Designing a minibinder against a Methanosphaera restriction endonuclease subunit S

An arginine on a target loop is the most distinctive residue of this site: its long, positively charged side chain can serve as both a packing surface and a polar partner. The target is restriction endonuclease subunit S from Methanosphaera, possibly just one domain of it, and the binder is a helical protein of 65 residues.

Target sequence: MTYKKLSEVADIYTGIRTPRYMSDESQNTEKIISNKIADNKLHYETIKVDDNIDKKYYSKKDDIIIHLLNTTQIHMLTEENILIPFNYAIIRPKNVNAQYIYHILKSNQFNHVKKRINEGTQLKVLKVSHLKDIKIKIISPESQEKYGHLLNLVDKHIQTKEKQLKTEYEYKNELIYELLGEKYVRL

Starting binder: MKVSPELRAMIERAFQAFDDGDPKAYDLLKAAFVALNKDDSDDDDFISAAIIIQHNIQVLELRRQ

This is the structural model for those sequences.
Amino acid sequence: MTYKKLSEVADIYTGIRTPRYMSDESQNTEKIISNKIADNKLHYETIKVDDNIDKKYYSKKDDIIIHLLNTTQIHMLTEENILIPFNYAIIRPKNVNAQYIYHILKSNQFNHVKKRINEGTQLKVLKVSHLKDIKIKIISPESQEKYGHLLNLVDKHIQTKEKQLKTEYEYKNELIYELLGEKYVRL
Amino acid sequence: MKVSPELRAMIERAFQAFDDGDPKAYDLLKAAFVALNKDDSDDDDFISAAIIIQHNIQVLELRRQ
Repeated sequence: MTYKKLSEVADIYTGIRTPRYMSDESQNTEKIISNKIADNKLHYETIKVDDNIDKKYYSKKDDIIIHLLNTTQIHMLTEENILIPFNYAIIRPKNVNAQYIYHILKSNQFNHVKKRINEGTQLKVLKVSHLKDIKIKIISPESQEKYGHLLNLVDKHIQTKEKQLKTEYEYKNELIYELLGEKYVRL
Repeated sequence: MKVSPELRAMIERAFQAFDDGDPKAYDLLKAAFVALNKDDSDDDDFISAAIIIQHNIQVLELRRQ
């Protein structure tokens, strides 16, 4: 096992500078991850583009993206050929298990390092140059696959528990309605 | 790549106007964003400024609702 910079095990890019390529006059359309203020889920939109866009800005299977302003927003992509906007860094694994890297990036230790990088700055944007220099533990390829799969199963279990909790809150709200009827709060 | 002194002043003016609630903030942010996007720089400070400007524009657009 060893420690390597993230840039040693992944290609890391800032996403596309969308305003430089957009043209309302163009007939060429592209699907892009939305950069609008929204929830912490991925949203998509279609844009009209004028220039031949470098292929690096299009998603590839197993790409990981991290929002540079809201850095807890980390996604592993499965869909290809989607443009990734400059609000995200693209982390494209090289000869390492993508699920393994993804779970490290979402870990508490990685979150702590991200917060330390931004300490003492007035701007809270995560810089790609700093992201490149963070060191992570690299284990055997076999162990990466095994642990990545295990952690995926743990995530699925957690999601099931979250859905169950949400259902319990919905049940509680329905029970309040059953006990008190439909108009129990007034302005 | 380094941000020109003129562009830096535009950006700082736009951020100050946004922080102050100045009614000109929207136009200043839009102008700074246009000027910033004339350069295809991958400099971290350049990208950081672009991200914050875009975010602040979107905040103001939501407030106009």

All structures and binding outcomes here come from a model, and none has been measured.

That arginine is the target's R17. The end of the binder's second helix and the following loop lie against it and the neighbouring P19 and R20. The binder's third helix runs from target K127 and V125, past F86, to N35 and I37. Each round alters the working design, the best so far, and is compared with it.

Round 1 makes D40S+Q54I, which is predicted to hinder binding. In the binder's loop, D40 forms a salt bridge with target R20, whereas serine makes only a backbone hydrogen bond. In the third helix, Q54 hydrogen bonds to target N35 and N87, whereas isoleucine merely grazes N35 and F86. Binder D42 gains salt bridges to both arginines, but these apparently do not compensate.

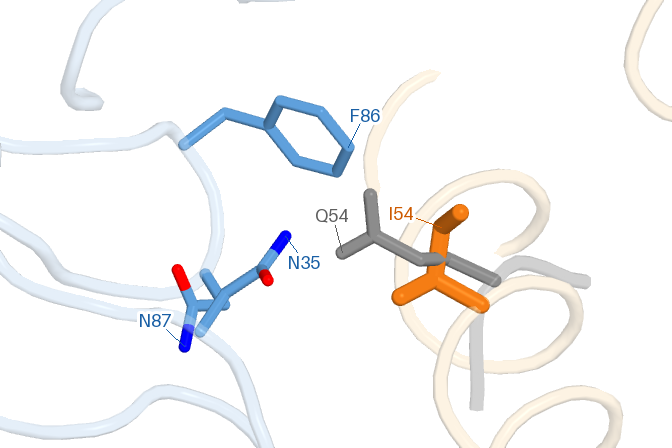
Q54I beside target N35, F86 and N87, with the old side chain gray, the new one orange and target residues blue. Dashes in these pictures mark polar contacts in a single prediction; the description keeps to bonds found in a majority of the models.

Round 2 tests Q58V, and the variant is expected to bind less strongly than the working design. Binder Q58 hydrogen bonds to the backbone of target N35 and I37 and rests against K36 and I37. Valine, short and nonpolar, only brushes N35. The position seems to need both reach and a polar tip.

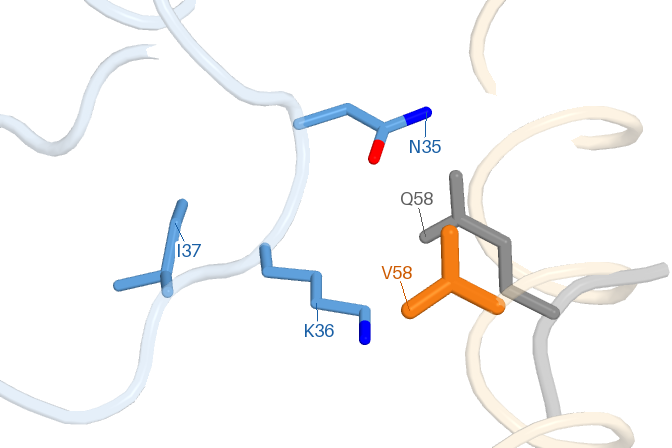
Q58V with target N35, K36 and I37.

Once I47S+I52P is introduced in round 3, the predicted interaction weakens sharply. Binder I47 had packed against target R17, and I52 against L123 and V125. The variant cannot be placed reliably on the target, so its contacts are unknown. Proline may disrupt the third helix, though serine also removes nonpolar surface.

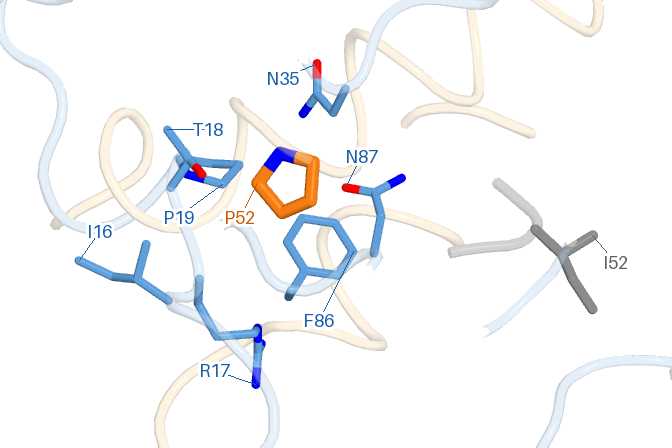
I52P, with the variant laid onto the earlier design's pose, and target residues including R17, P19, N35 and F86.

In round 4, D40Q+Q54I hinders modelled binding. Glutamine at binder position 40, like serine, keeps only a backbone hydrogen bond to target R20, and I54 again gives up the hydrogen bonds to N35 and N87. Q54I is a common suspect in rounds 1 and 4, but so is the loss of charge at 40.

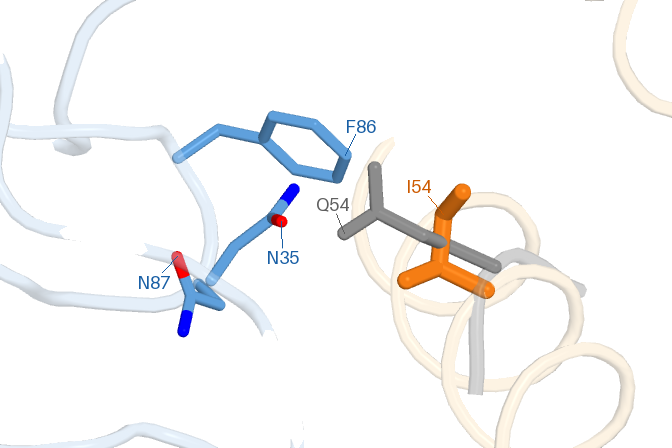
Q54I with target N35, F86 and N87.

The round 5 variant, L36E+F46W, is predicted to bind less strongly. At the end of the binder's second helix, E36 replaces a backbone hydrogen bond to target R17 with a salt bridge. However, W46 hardly reaches the arginine that F46 lay against, and binder D39 and S41 lose their backbone bonds to it. The charge pair may not repay this disturbance.

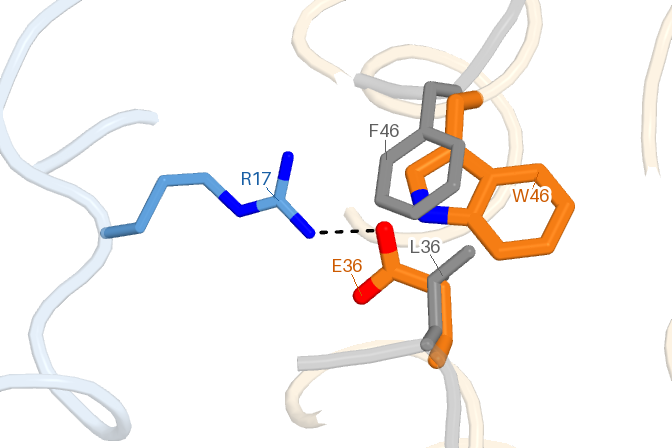
L36E+F46W around target R17.

With L36D+S48Q in round 6, the computed interaction weakens. Binder D36 forms a salt bridge with target R17, and Q48 adds a hydrogen bond to the V125 backbone and packing against K127. Meanwhile binder D39 and F46 lose their contacts with R17. Both acids at 36 thus coincide with lost contacts around the arginine, although neither is tested alone.

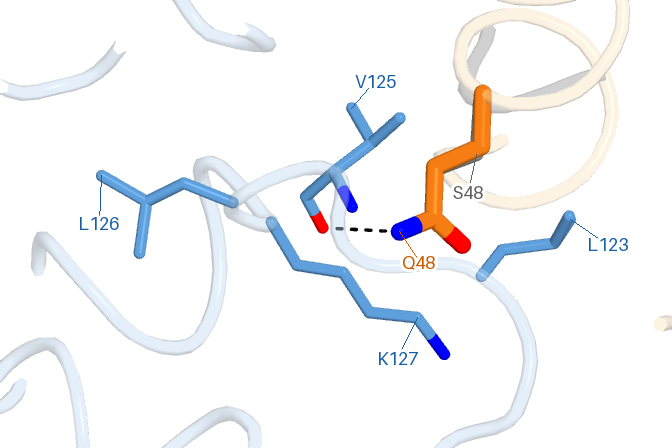
S48Q with target L123, V125, L126 and K127.

In round 7, S48V+H55L is predicted to hinder binding severely. Binder S48 had sat against target V125, and H55 against I37 and L69. Nonpolar replacements look reasonable for such partners, yet the model finds no dependable arrangement of the complex, leaving the cause unresolved.

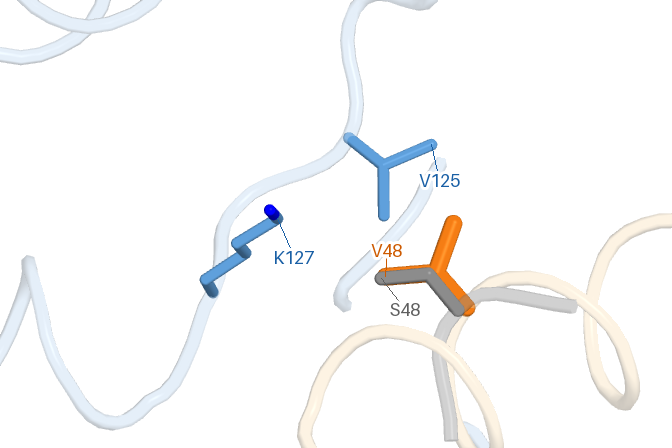
S48V with target V125 and K127.

Round 8 tries I52L, and this variant is expected to bind more strongly. Isoleucine packs against target L123 and V125, while leucine touches these and L69 only lightly, so the contacts do not explain the gain. Leucine generally suits a helix better than the β-branched isoleucine, which may contribute. I52L enters the working design.

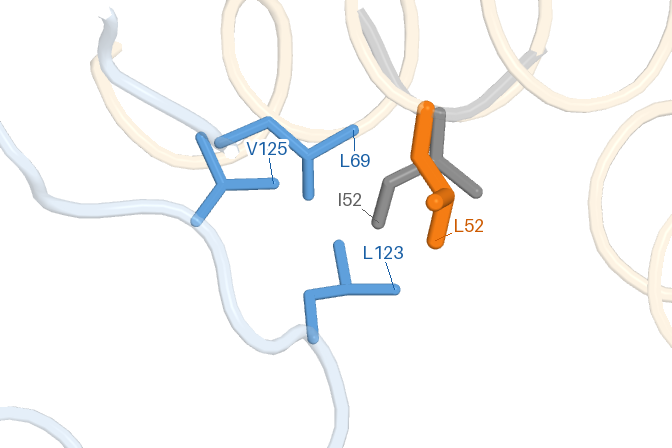
I52L with target L69, L123 and V125.

Once round 9 introduces F33Y+Q58N, the predicted interaction weakens greatly. Binder Y33 meets target P19 and F86 just as phenylalanine does. N58, one carbon shorter than glutamine, keeps the bond to the N35 backbone but loses K36 and I37, and binder H55 and L62 also leave I37. This fits the need for reach suggested by Q58V, though the tyrosine may share the cost.

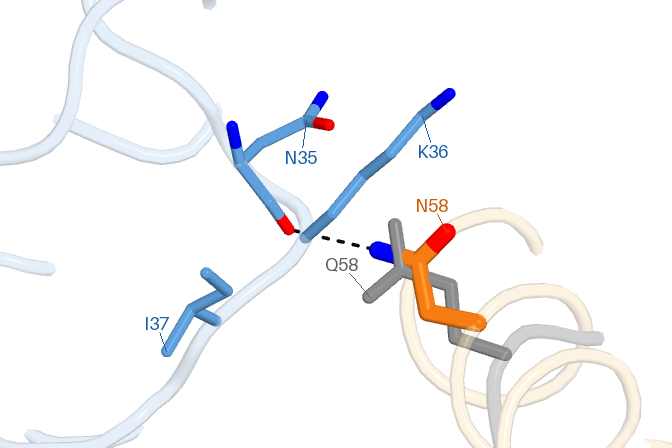
Q58N with target N35, K36 and I37.

In round 10, S48A+A50L helps modelled binding. Binder A48 keeps serine's contacts with target L123 and V125. L50 reaches both R17 and F86, where alanine reached only F86, although binder I47 loses R17 and F33 loses F86. Leucine plausibly fills the space between arginine and ring, and alanine favors a helix, but their contributions cannot be separated. Both changes are carried forward.

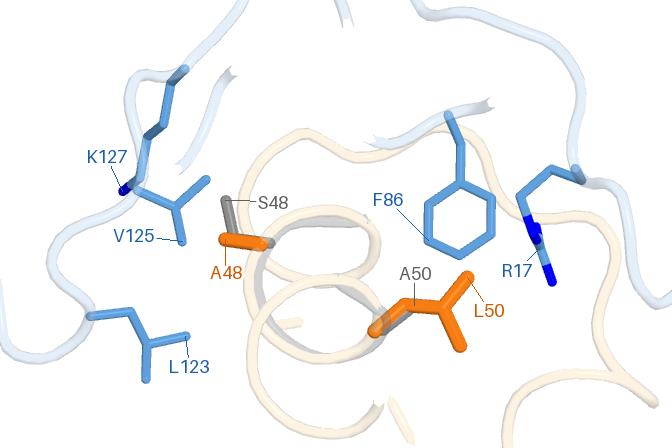
S48A+A50L with target R17, F86, L123, V125 and K127.

The K38I+I51V variant of round 11 is predicted to bind less strongly. Binder position 38 bonds to target R20 through the backbone, and isoleucine preserves this. I51 sits among target L68, F86, N87 and V125, and the smaller valine no longer reaches L68. A less well filled pocket is the likelier explanation, though it is not isolated.

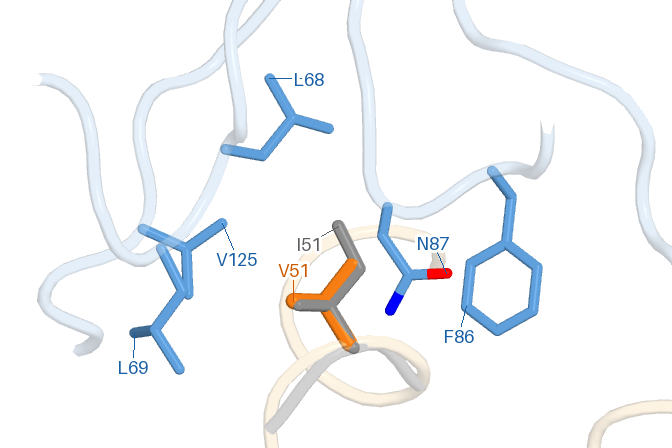
I51V with target L68, L69, F86, N87 and V125.

Once L36M+Q54D is introduced in round 12, the computed interaction strengthens. Binder M36 retains the backbone hydrogen bond to target R17. D54 stays against F86 and bonds to N35, where glutamine in the working design bonds to N87. Binder D40 gains a salt bridge to R20, and F46 packs against R17. Unlike isoleucine, aspartate keeps a polar group beside the asparagines, which may matter, but either change could be responsible. Both join the working design.

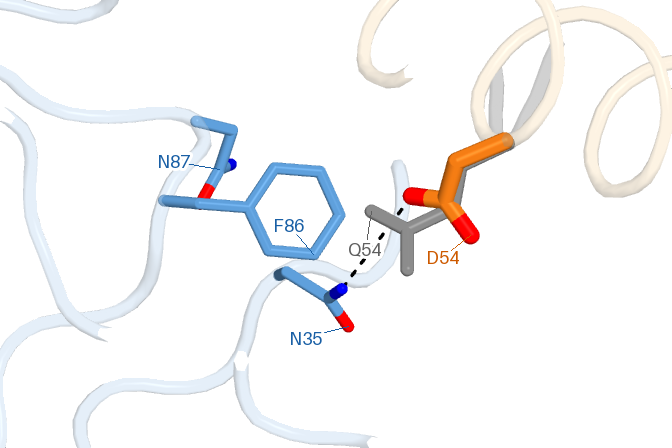
Q54D with target N35, F86 and N87.

In round 13, F33W+A48Y is predicted to hinder binding. Binder W33 adds target F86 to its contact with P19, and Y48 adds L123 to its contact with V125. The added contacts do not account for the result, though the larger rings may fit awkwardly.

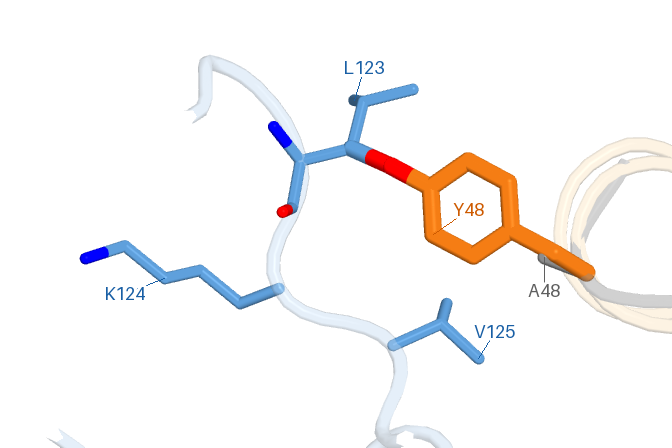
A48Y with target L123, K124 and V125.

The round 14 variant, N37Y+H55F, is expected to bind less strongly. Binder Y37 keeps asparagine's contacts and adds packing against target R20, but binder D40 loses its salt bridge to that arginine. F55 meets target I37 and L69 as histidine does. Tyrosine may displace the charge pair, or histidine's polarity may be missed.

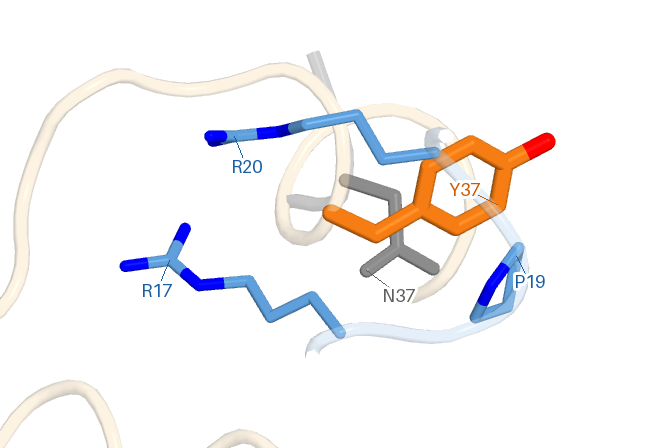
N37Y with target R17, P19 and R20.

With L50P in round 15, the predicted interaction weakens drastically. Binder P50 has only glancing contact with target R17 and F86, against which leucine packs, and the D40 salt bridge to target R20 disappears. Proline lacks the backbone NH a helix needs, so it probably both distorts the helix and leaves a gap.

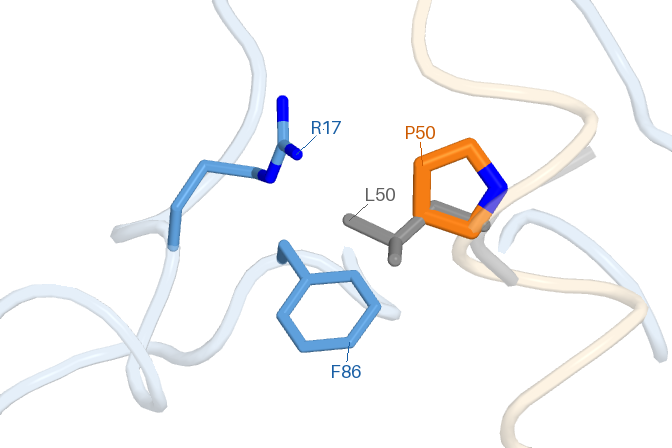
L50P with target R17 and F86.

In round 16, A48F hinders modelled binding. The ring reaches target L123 as well as V125, but binder I51 loses V125 and touches L69 instead. This single change suggests that bulk at 48 disturbs the neighbouring packing, consistent with the poorer variants carrying glutamine, valine or tyrosine there.

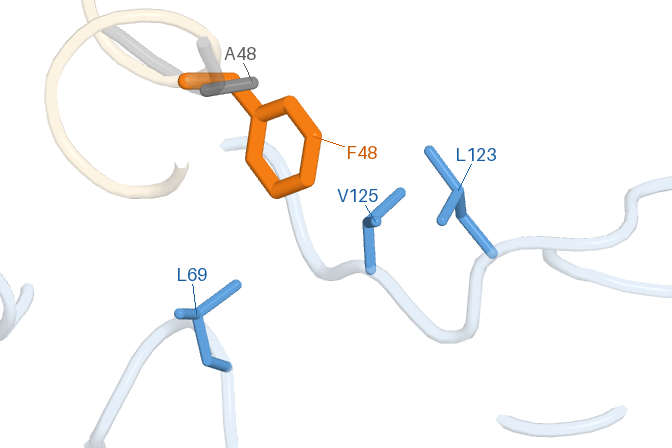
A48F with target L69, L123 and V125.

Round 17 makes D45E+F46S, and the variant is predicted to bind less strongly. Binder E45 preserves the salt bridge to target K127 and adds packing. S46 makes no lasting contact where phenylalanine lay against R17, and the binder's loop rearranges, with D42 pairing with both arginines and D40 losing R20. Removing the ring is the more plausible cause.

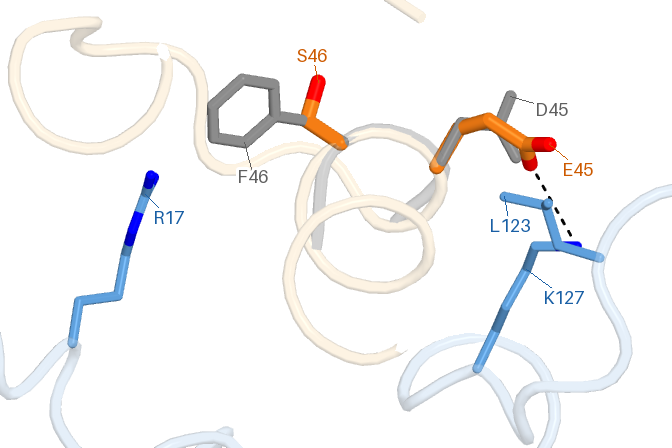
D45E+F46S with target R17, L123 and K127.

The best design overall is the one from round 12, carrying L36M+S48A+A50L+I52L+Q54D. It is predicted to bind far better than the starting binder, and its interface is modelled with confidence.

Final binder: MKVSPELRAMIERAFQAFDDGDPKAYDLLKAAFVAMNKDDSDDDDFIAALILIDHNIQVLELRRQ

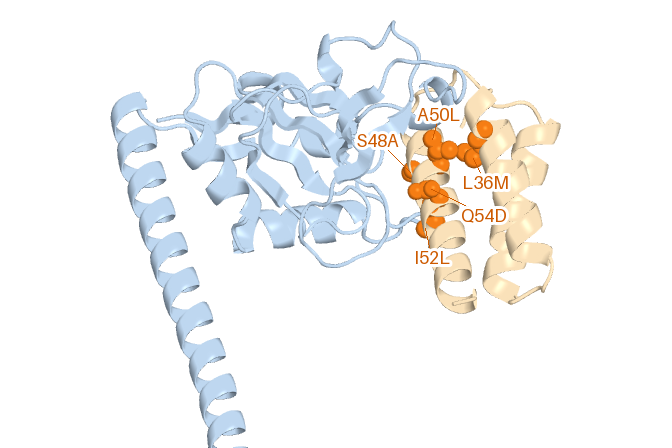
The final complex, with the target pale blue, the binder pale orange and side chains that differ from the start as orange spheres.

For this target, the predictions favor a binder that surrounds target R17 with backbone hydrogen bonds and the nonpolar side chains of F46, I47 and L50. Acids at binder positions 40 and 45 pair with target R20 and K127, D44 hydrogen bonds to S129, and F33 and N37 rest on P19. Along the third helix, the preferred pattern is a small residue at 48 facing target V125, isoleucine at 51 reaching L68 and F86, and leucine at 52. It continues with a polar residue at 54 beside target N35, histidine at 55 against I37 and L69, and glutamine at 58, long enough to bond to the backbone of N35 and I37.

The predictions disfavor proline in the third helix, bulk at 48 and shorter side chains at 58. With less certainty, because the changes came in pairs, they also disfavor acids at 36, a neutral residue at 40, replacing F46 or H55, shrinking I51 and placing isoleucine at 54. An extra contact or salt bridge is no guarantee of better predicted binding, especially when existing contacts are lost with it.